An exposed β-strand edge poses a double chemical problem: its backbone needs hydrogen-bond partners, while the side chains around it need neighbours of matching shape and polarity. Here the strand mixes greasy and acidic residues and lies beside a helix and a charged loop. The target is a halobacterial output domain-containing protein from Haloferax elongans, possibly just one domain of it, and the binder is a nanobody. All structures and binding effects below, however plausible, are computed rather than measured.

Target sequence: MLSSLDYDEVMGEYRAKVSVDCPSVTHAIADSVASILGKDACDIPPLAETVDPDALNQLFRDSPLGPQGRRLTFTYEAFEVTVSSNGTLRLRR

Starting nanobody: QVQLQESGGGLVQPGGSLRLSCAASGDISTINEFGWYRQSPGKQRELVATIFRNGLTIHVYSVKGRFTISRENAKNAWYLQMNSLKPEDTGVYYCHAQRNPDDDSWGQGTQVTVSS

The two are predicted to dock like this:
Amino acid sequence: MLSSLDYDEVMGEYRAKVSVDCPSVTHAIADSVASILGKDACDIPPLAETVDPDALNQLFRDSPLGPQGRRLTFTYEAFEVTVSSNGTLRLRR
Amino acid sequence: QVQLQESGGGLVQPGGSLRLSCAASGDISTINEFGWYRQSPGKQRELVATIFRNGLTIHVYSVKGRFTISRENAKNAWYLQMNSLKPEDTGVYYCHAQRNPDDDSWGQGTQVTVSS
């Protein structure tokens, strides 16, 4: 479970390191967005309605070239969300 | 209505440490978000750190790695541990508790001065 975020006041974005697996990333995004918006998680749409779990799984798959800085960017509840294969999570409103 | 009182401010040299405390009275069982804010002369009050009911914390980049927000539920208290203090950290620090956007409380503030 994600325990902390950092907020970059200059760039206007939240950042965290997360475990590179679909359940951890999914939990981190949903919990973070719900908390920042002041809502219960049950009051926002499930993340699966916005991002395909297969895309997240593909982000974390092994590559012959190693971790190549793969990333997935999408919009969720008015946040621009970026997840990197190295476990970096970024949220920008 | 929750009432909040800050303590632990003072004068400290650059590189020093302080621990701010915020004691709450009243019913805190429904507080969803607690924050520390600071205000320098001539500036707007700005967020420093937040802790949510579920334990998630947010720290602004200017204090990352130096300040830590924490909570002690048994004492109805929240803390801000402030390490490696810099002159730009000088200001009045306020605690803030919120049940929802329309139901919040502020403390009176405690002065922190970082000066040689």

Numbering runs sequentially along each chain, not by an antibody scheme. At the start, binder residues Thr57, His59 and Tyr61 pair backbone to backbone with target Ser3, Leu5 and Tyr7, and binder Lys64 forms a salt bridge with target Asp6. Each variant is made from, and compared with, the best design so far, called the parent sequence.

## Positions 52 and 56

Would Phe52→Leu/Leu56→Ile be a step backward for this binder? Yes, predicted binding worsens greatly. In the parent sequence, these CDR2 residues rest on target Ser35 in the helix and on the stretch from Leu2 to Leu5, respectively. The variant cannot be placed reliably on the target. Both swaps keep hydrophobic character, which suggests that shape matters, though neither can be blamed individually.

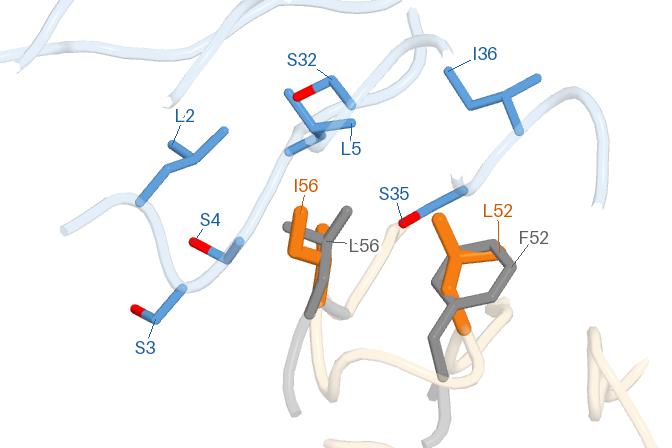
Phe52→Leu/Leu56→Ile near target Leu2 to Leu5, Ser35 and Ile36, with old side chains gray, new ones orange and target residues blue. These views use one predicted model apiece and draw its polar contacts as dashes; only those that persist from model to model count as bonds in the text.

## Arginine at 56

Would Leu56→Arg be considered an affinity-maturing change? No, it sharply erodes predicted affinity. The leucine's packing along target Leu2 to Leu5 gives way to an uncertain binding position. A long, charged side chain is probably a poor substitute for a compact hydrocarbon against this uncharged stretch.

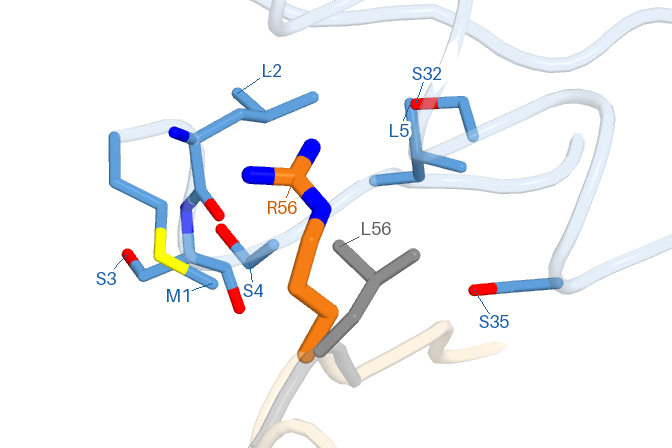
Leu56→Arg laid onto the parent's pose, beside target Met1 to Leu5, Ser32 and Ser35.

## Leucine at 58

Judge the Ile58→Leu variant: does binding to the target drop? Yes, the prediction is plainly weaker. Ile58, in CDR2, lies against target Leu5 and Tyr14, and with leucine no dependable arrangement emerges. These residues are isomers, so the likely difference is isoleucine's branch next to the backbone, which shapes its packing and suits a strand.

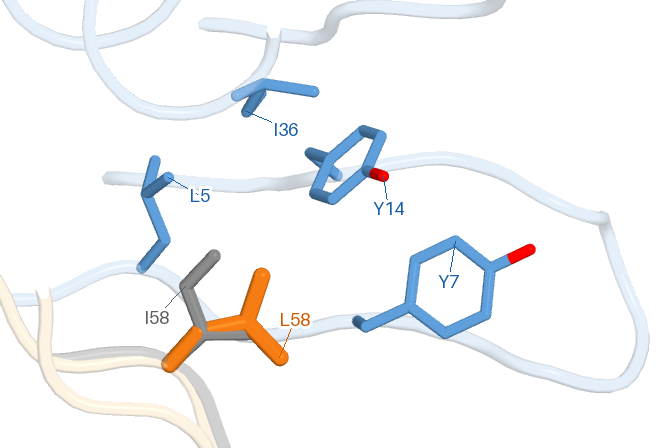
Ile58→Leu with target Leu5, Tyr7, Tyr14 and Ile36.

## Arginine at 54

Would Asn54→Arg set this binder back? No, in the prediction it is more like standing still. Asn54, in CDR2, only grazes target Met1 and Ser35, whereas arginine reaches Asp31 to form a salt bridge. Meanwhile binder Leu56 gains contact with Ser35 and loses Leu2. An exposed ion pair may barely repay the cost of shedding water, and the swap is not kept.

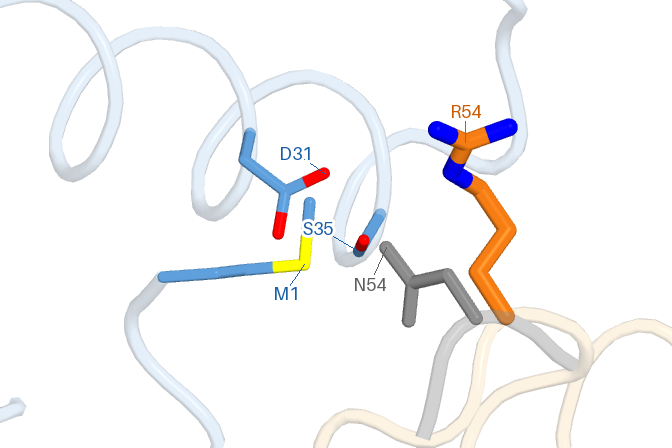
Asn54→Arg with target Met1, Asp31 and Ser35.

## Positions 54, 55 and 56

Would Asn54→His/Gly55→Leu/Leu56→Gln mature the binder's affinity? No, computed affinity falls steeply. Binder Gly55 only brushes target Ser3 in the parent sequence, but glycine permits backbone turns that leucine resists. Glutamine also puts a polar group where Leu56 packs. Any of the swaps could contribute, and the complex is too uncertain to show new contacts.

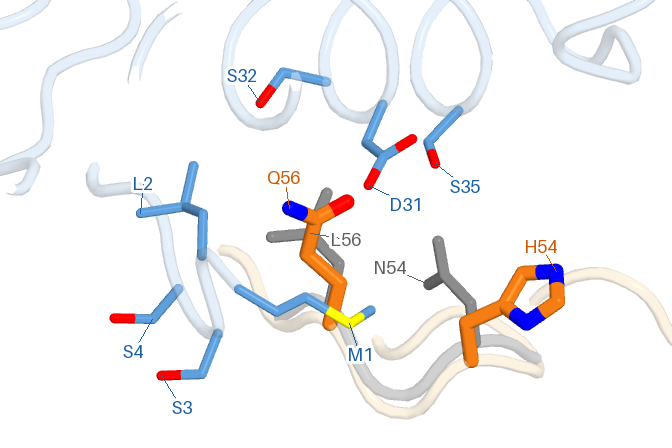
Asn54→His and Leu56→Gln laid onto the parent's pose, near target Met1 to Ser4, Asp31 and Ser35.

## Positions 55 and 58

Judge Gly55→Glu/Ile58→Thr: does binding drop? Yes, it is predicted to drop a long way, with no well-defined complex. Threonine keeps isoleucine's branching but offers target Leu5 and Tyr14 less hydrocarbon. Glutamate stiffens the loop near Ser3 and brings negative charge toward an acidic protein. Either could explain the loss.

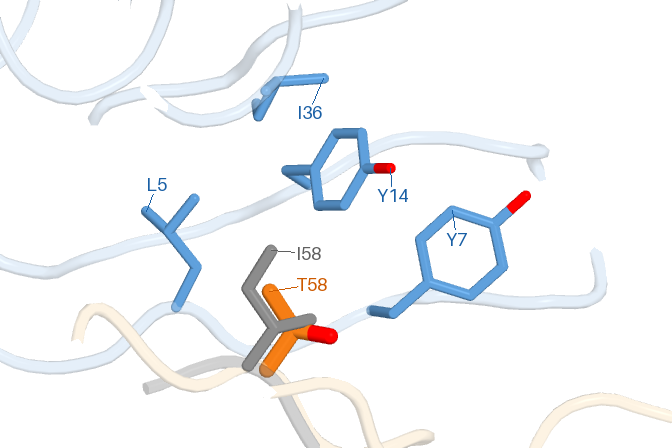
Ile58→Thr with target Leu5, Tyr7, Tyr14 and Ile36.

## Alanine at 57

Would Thr57→Ala be a step backward? Yes, modelled binding becomes much worse. Thr57, in CDR2, pairs its backbone with target Ser3 and Leu5, and its hydroxyl also bonds to the Ser3 backbone. Alanine lacks that hydroxyl and is less inclined to form strands, which may be why the variant finds no convincing position.

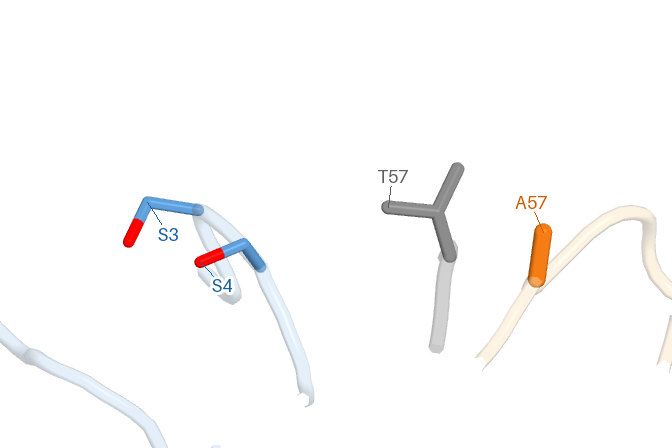
Thr57→Ala with target Ser3 and Ser4.

## Positions 32, 98 and 100

Would Asn32→Lys/Gln98→Lys/Asn100→Gly count as affinity-maturing? Yes, it raises predicted affinity greatly. None of the original residues holds a steady contact with the target. Afterwards Lys32, in CDR1, just brushes target Gly38, while Lys98 and Gly100, in CDR3, still make no lasting contact.

So little contact does not explain the gain. Added positive charge may suit the acidic target, or glycine may relax CDR3, but no swap can be credited alone. All three enter the parent sequence, in which binder Asn54 now hydrogen-bonds to target Ser35.

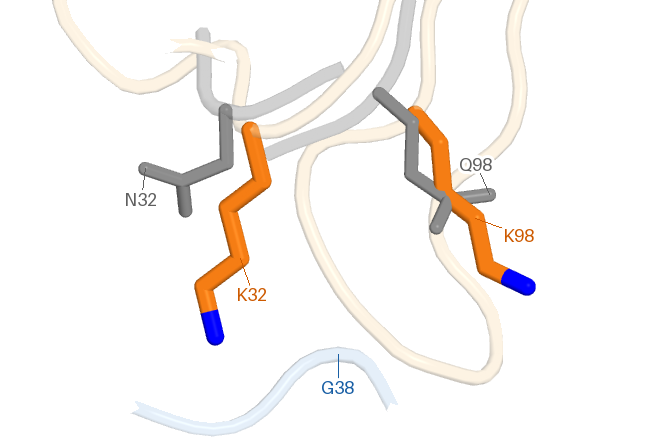
Asn32→Lys and Gln98→Lys with target Gly38.

## Positions 52, 54 and 55

Judge Phe52→Val/Asn54→Phe/Gly55→Asn: does binding drop? Yes, the computed drop is large. Val52 still meets target Ser35 and Asn55 still grazes Ser3, but Phe54 cannot keep asparagine's hydrogen bond and only skims Ser35 and Lys39. Binder Arg53 gains a backbone hydrogen bond to Ser35 and packs against Ser35 and Gly38, apparently without making up for the changes around it.

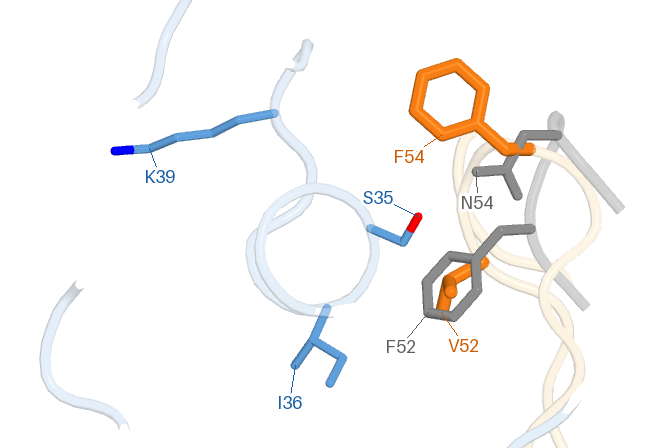
Phe52→Val and Asn54→Phe with target Ser35, Ile36 and Lys39.

## Valine at 52

Would Phe52→Val alone be a step backward? Yes, predicted binding worsens sharply. Valine keeps contact with target Ser35, but binder Asn54 loses its hydrogen bond to that residue, while binder Arg53 gains a salt bridge to target Asp40. The phenyl ring probably covers the helix and positions the loop in a way the small side chain cannot.

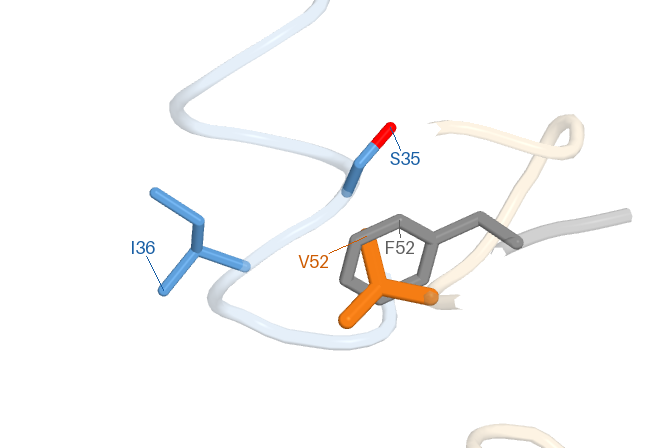
Phe52→Val with target Ser35 and Ile36.

## Positions 52 and 54

Would Phe52→Ile/Asn54→Ala be an affinity-maturing change? No, it erodes much of the expected affinity. Ile52 reaches target Ile36 as well as Ser35, and binder Arg53 again engages Ser35 and Gly38. However, Ala54 merely grazes Met1 and Ser35, with no hydrogen bond, and binder Leu56 slips off Leu2. The new contacts seem not to replace the old ones.

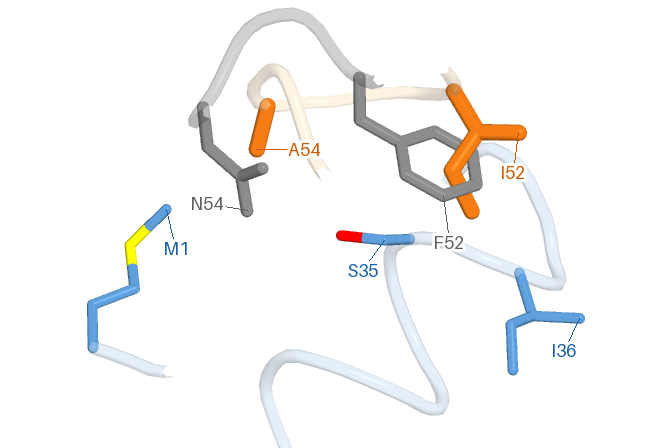
Phe52→Ile/Asn54→Ala with target Met1, Ser35 and Ile36.

## Tryptophan at 58

Judge the Ile58→Trp variant: does binding drop? Yes, the prediction is far weaker, and the nanobody's position becomes uncertain. The indole may be too bulky for the space isoleucine fills against target Leu5 and Tyr14. Since leucine also loses ground here, the requirement looks like a particular shape as well as a size.

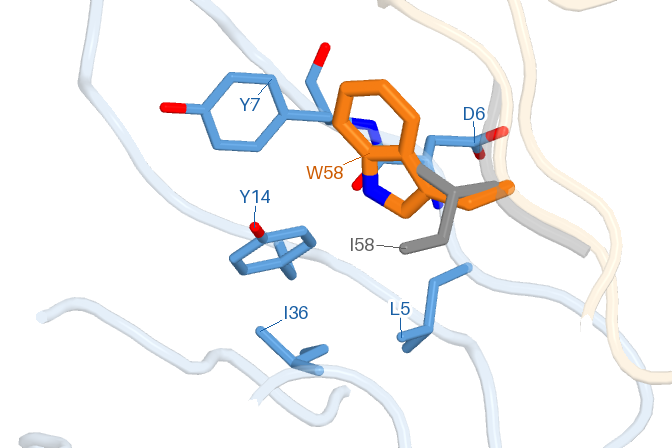
Ile58→Trp laid onto the parent's pose, among target Leu5, Asp6, Tyr7, Tyr14 and Ile36.

## Phenylalanine at 56

Would Leu56→Phe set the binder back? Yes, computed binding is much poorer. Leucine's contacts with target Leu2 to Leu5 have no trustworthy counterpart in the variant. Phenylalanine is uncharged and hydrophobic yet fares badly, as arginine does, so this spot probably needs leucine's compact outline.

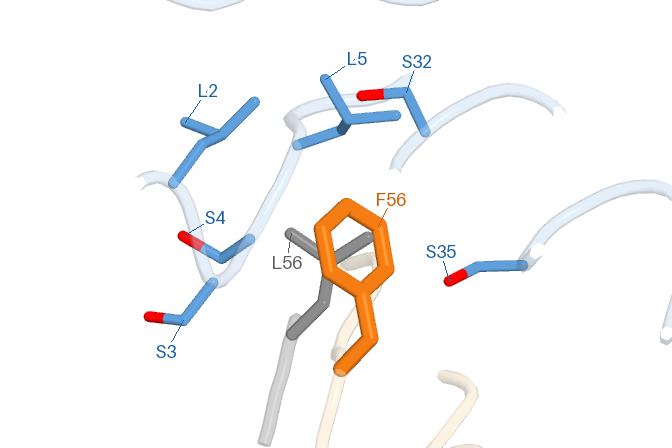
Leu56→Phe with target Leu2 to Leu5, Ser32 and Ser35.

## Another combination at 52, 54 and 55

Would Phe52→Leu/Asn54→Trp/Gly55→Ala mature affinity? No, predicted affinity falls heavily. The swaps remove the ring that lies on target Ser35, the amide that bonds to it and the flexible glycine near Ser3. No reliable complex results, so their separate effects cannot be read.

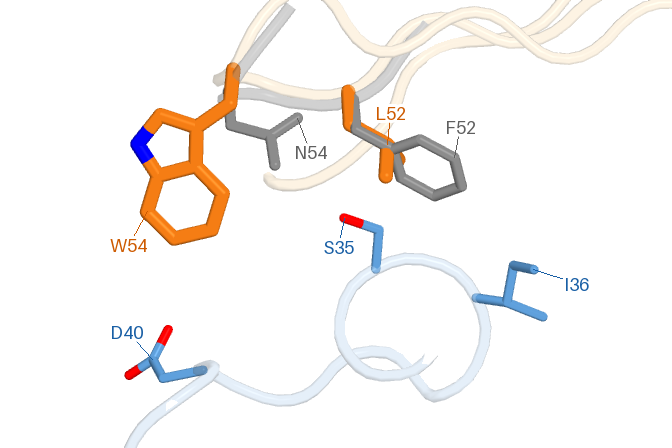
Phe52→Leu and Asn54→Trp laid onto the parent's pose, near target Ser35, Ile36 and Asp40.

## Positions 34 and 104

Judge Phe34→Val/Asp104→Glu: does binding drop? No, in the prediction it climbs. Neither position 34 in CDR1 nor position 104 in CDR3 touches the target steadily, before or after. Binder framework residue Val60 regains the packing against target Tyr7 that it had at the start. The effect is presumably indirect, perhaps through how the loops settle, and both swaps join the parent sequence.

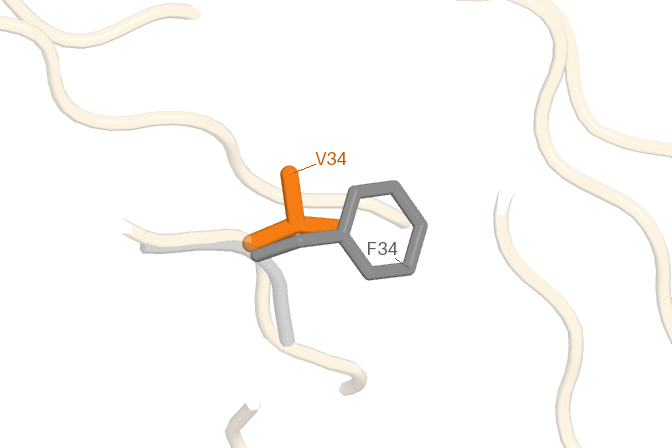
Phe34→Val, with no target residue close enough to be drawn.

## Glycine at 33

Would Glu33→Gly be a step backward? No, it is a predicted step forward. Glu33, in CDR1, barely reaches target Ser35, and glycine makes no steady contact. Yet binder Lys32, Lys98 and Pro101 now all pack against target Gly38. Removing the glutamate's bulk and charge may let CDR1 and CDR3 approach this loop, which also carries Asp40. The swap is carried forward.

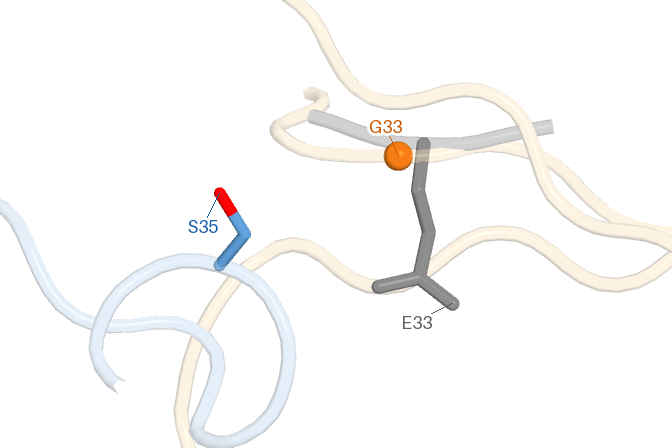
Glu33→Gly with target Ser35.

## Positions 56 and 58

Would Leu56→Met/Ile58→Tyr be considered affinity-maturing? No, modelled affinity declines severely, and no dependable complex forms. In the parent sequence, Leu56 now touches target Ser32 as well as Leu2 to Leu5, while Ile58 still meets Leu5 and Tyr14. A flexible methionine and a large tyrosine may each spoil that fit, but their shares cannot be separated.

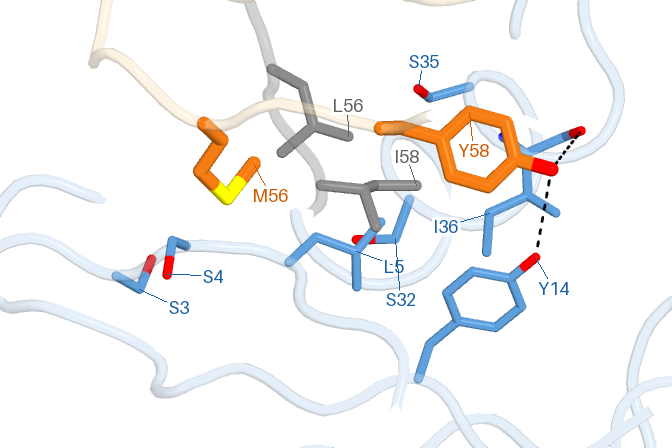
Leu56→Met/Ile58→Tyr with target Ser3 to Leu5, Tyr14, Ser32 and Ser35.

## Tryptophan at 52

Judge the Phe52→Trp variant: does binding drop? Yes, it is expected to drop steeply. Tryptophan keeps the contact with target Ser35 and adds Ile36, and binder Lys32 gains a salt bridge to target Asp40. These contacts do not account for the loss. With both valine and tryptophan faring badly on their own, phenylalanine's size and shape seem to match the helix best.

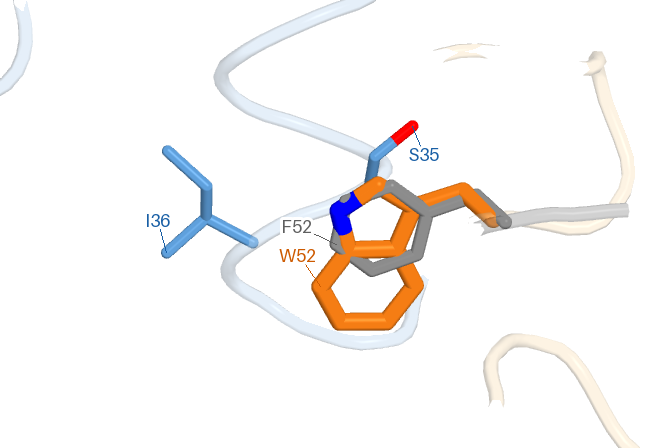
Phe52→Trp with target Ser35 and Ile36.

## What the predictions favor

The best design overall carries Asn32→Lys/Glu33→Gly/Phe34→Val/Gln98→Lys/Asn100→Gly/Asp104→Glu. Its predicted binding is far better than the starting nanobody's, and its interface is modelled with confidence.

Final nanobody: QVQLQESGGGLVQPGGSLRLSCAASGDISTIKGVGWYRQSPGKQRELVATIFRNGLTIHVYSVKGRFTISRENAKNAWYLQMNSLKPEDTGVYYCHAKRGPDDESWGQGTQVTVSS

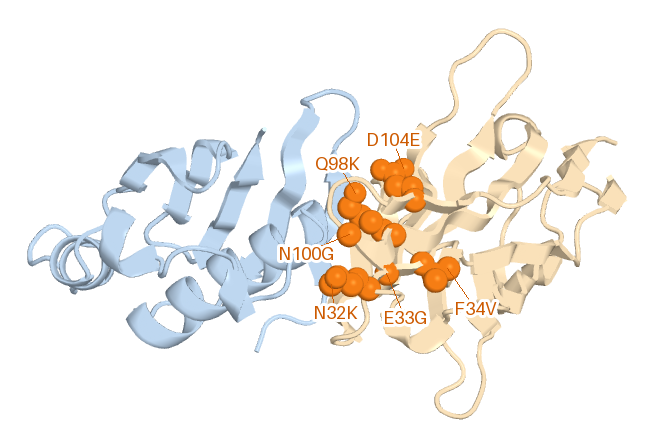
The whole final complex, with the target pale blue, the binder pale orange and side chains that differ from the start as orange spheres.

The predictions favor a binder that extends the target's strand, pairing Thr57, His59 and Tyr61 with target Ser3, Leu5 and Tyr7. Threonine is preferred to alanine at 57, although its side-chain hydrogen bond is not seen in the final model. In the framework, Val60 packs against target Tyr7 and Glu9, Tyr61 covers Asp6 to Asp8, and Lys64 pairs with Asp6. These three and His59 are never swapped, so their tolerance is unknown.

Around that strand, the favored side chains are phenylalanine at 52 against target Ser35, leucine at 56 against Leu2 to Leu5 and Ser32, and isoleucine at 58 against Leu5 and Tyr14. Asn54 supplies a hydrogen bond to Ser35, though arginine does about as well in the starting design. Gly55 is safest left alone, even if it is only ever changed alongside other residues.

The predicted gains come from CDR1 and CDR3, where glycine replaces glutamate at 33 and Lys32, Lys98 and Pro101 end up against the target's Gly38 loop. The models argue against resizing or reshaping the hydrophobic CDR2 side chains, against putting arginine at 56, and against assuming that an extra salt bridge means tighter binding.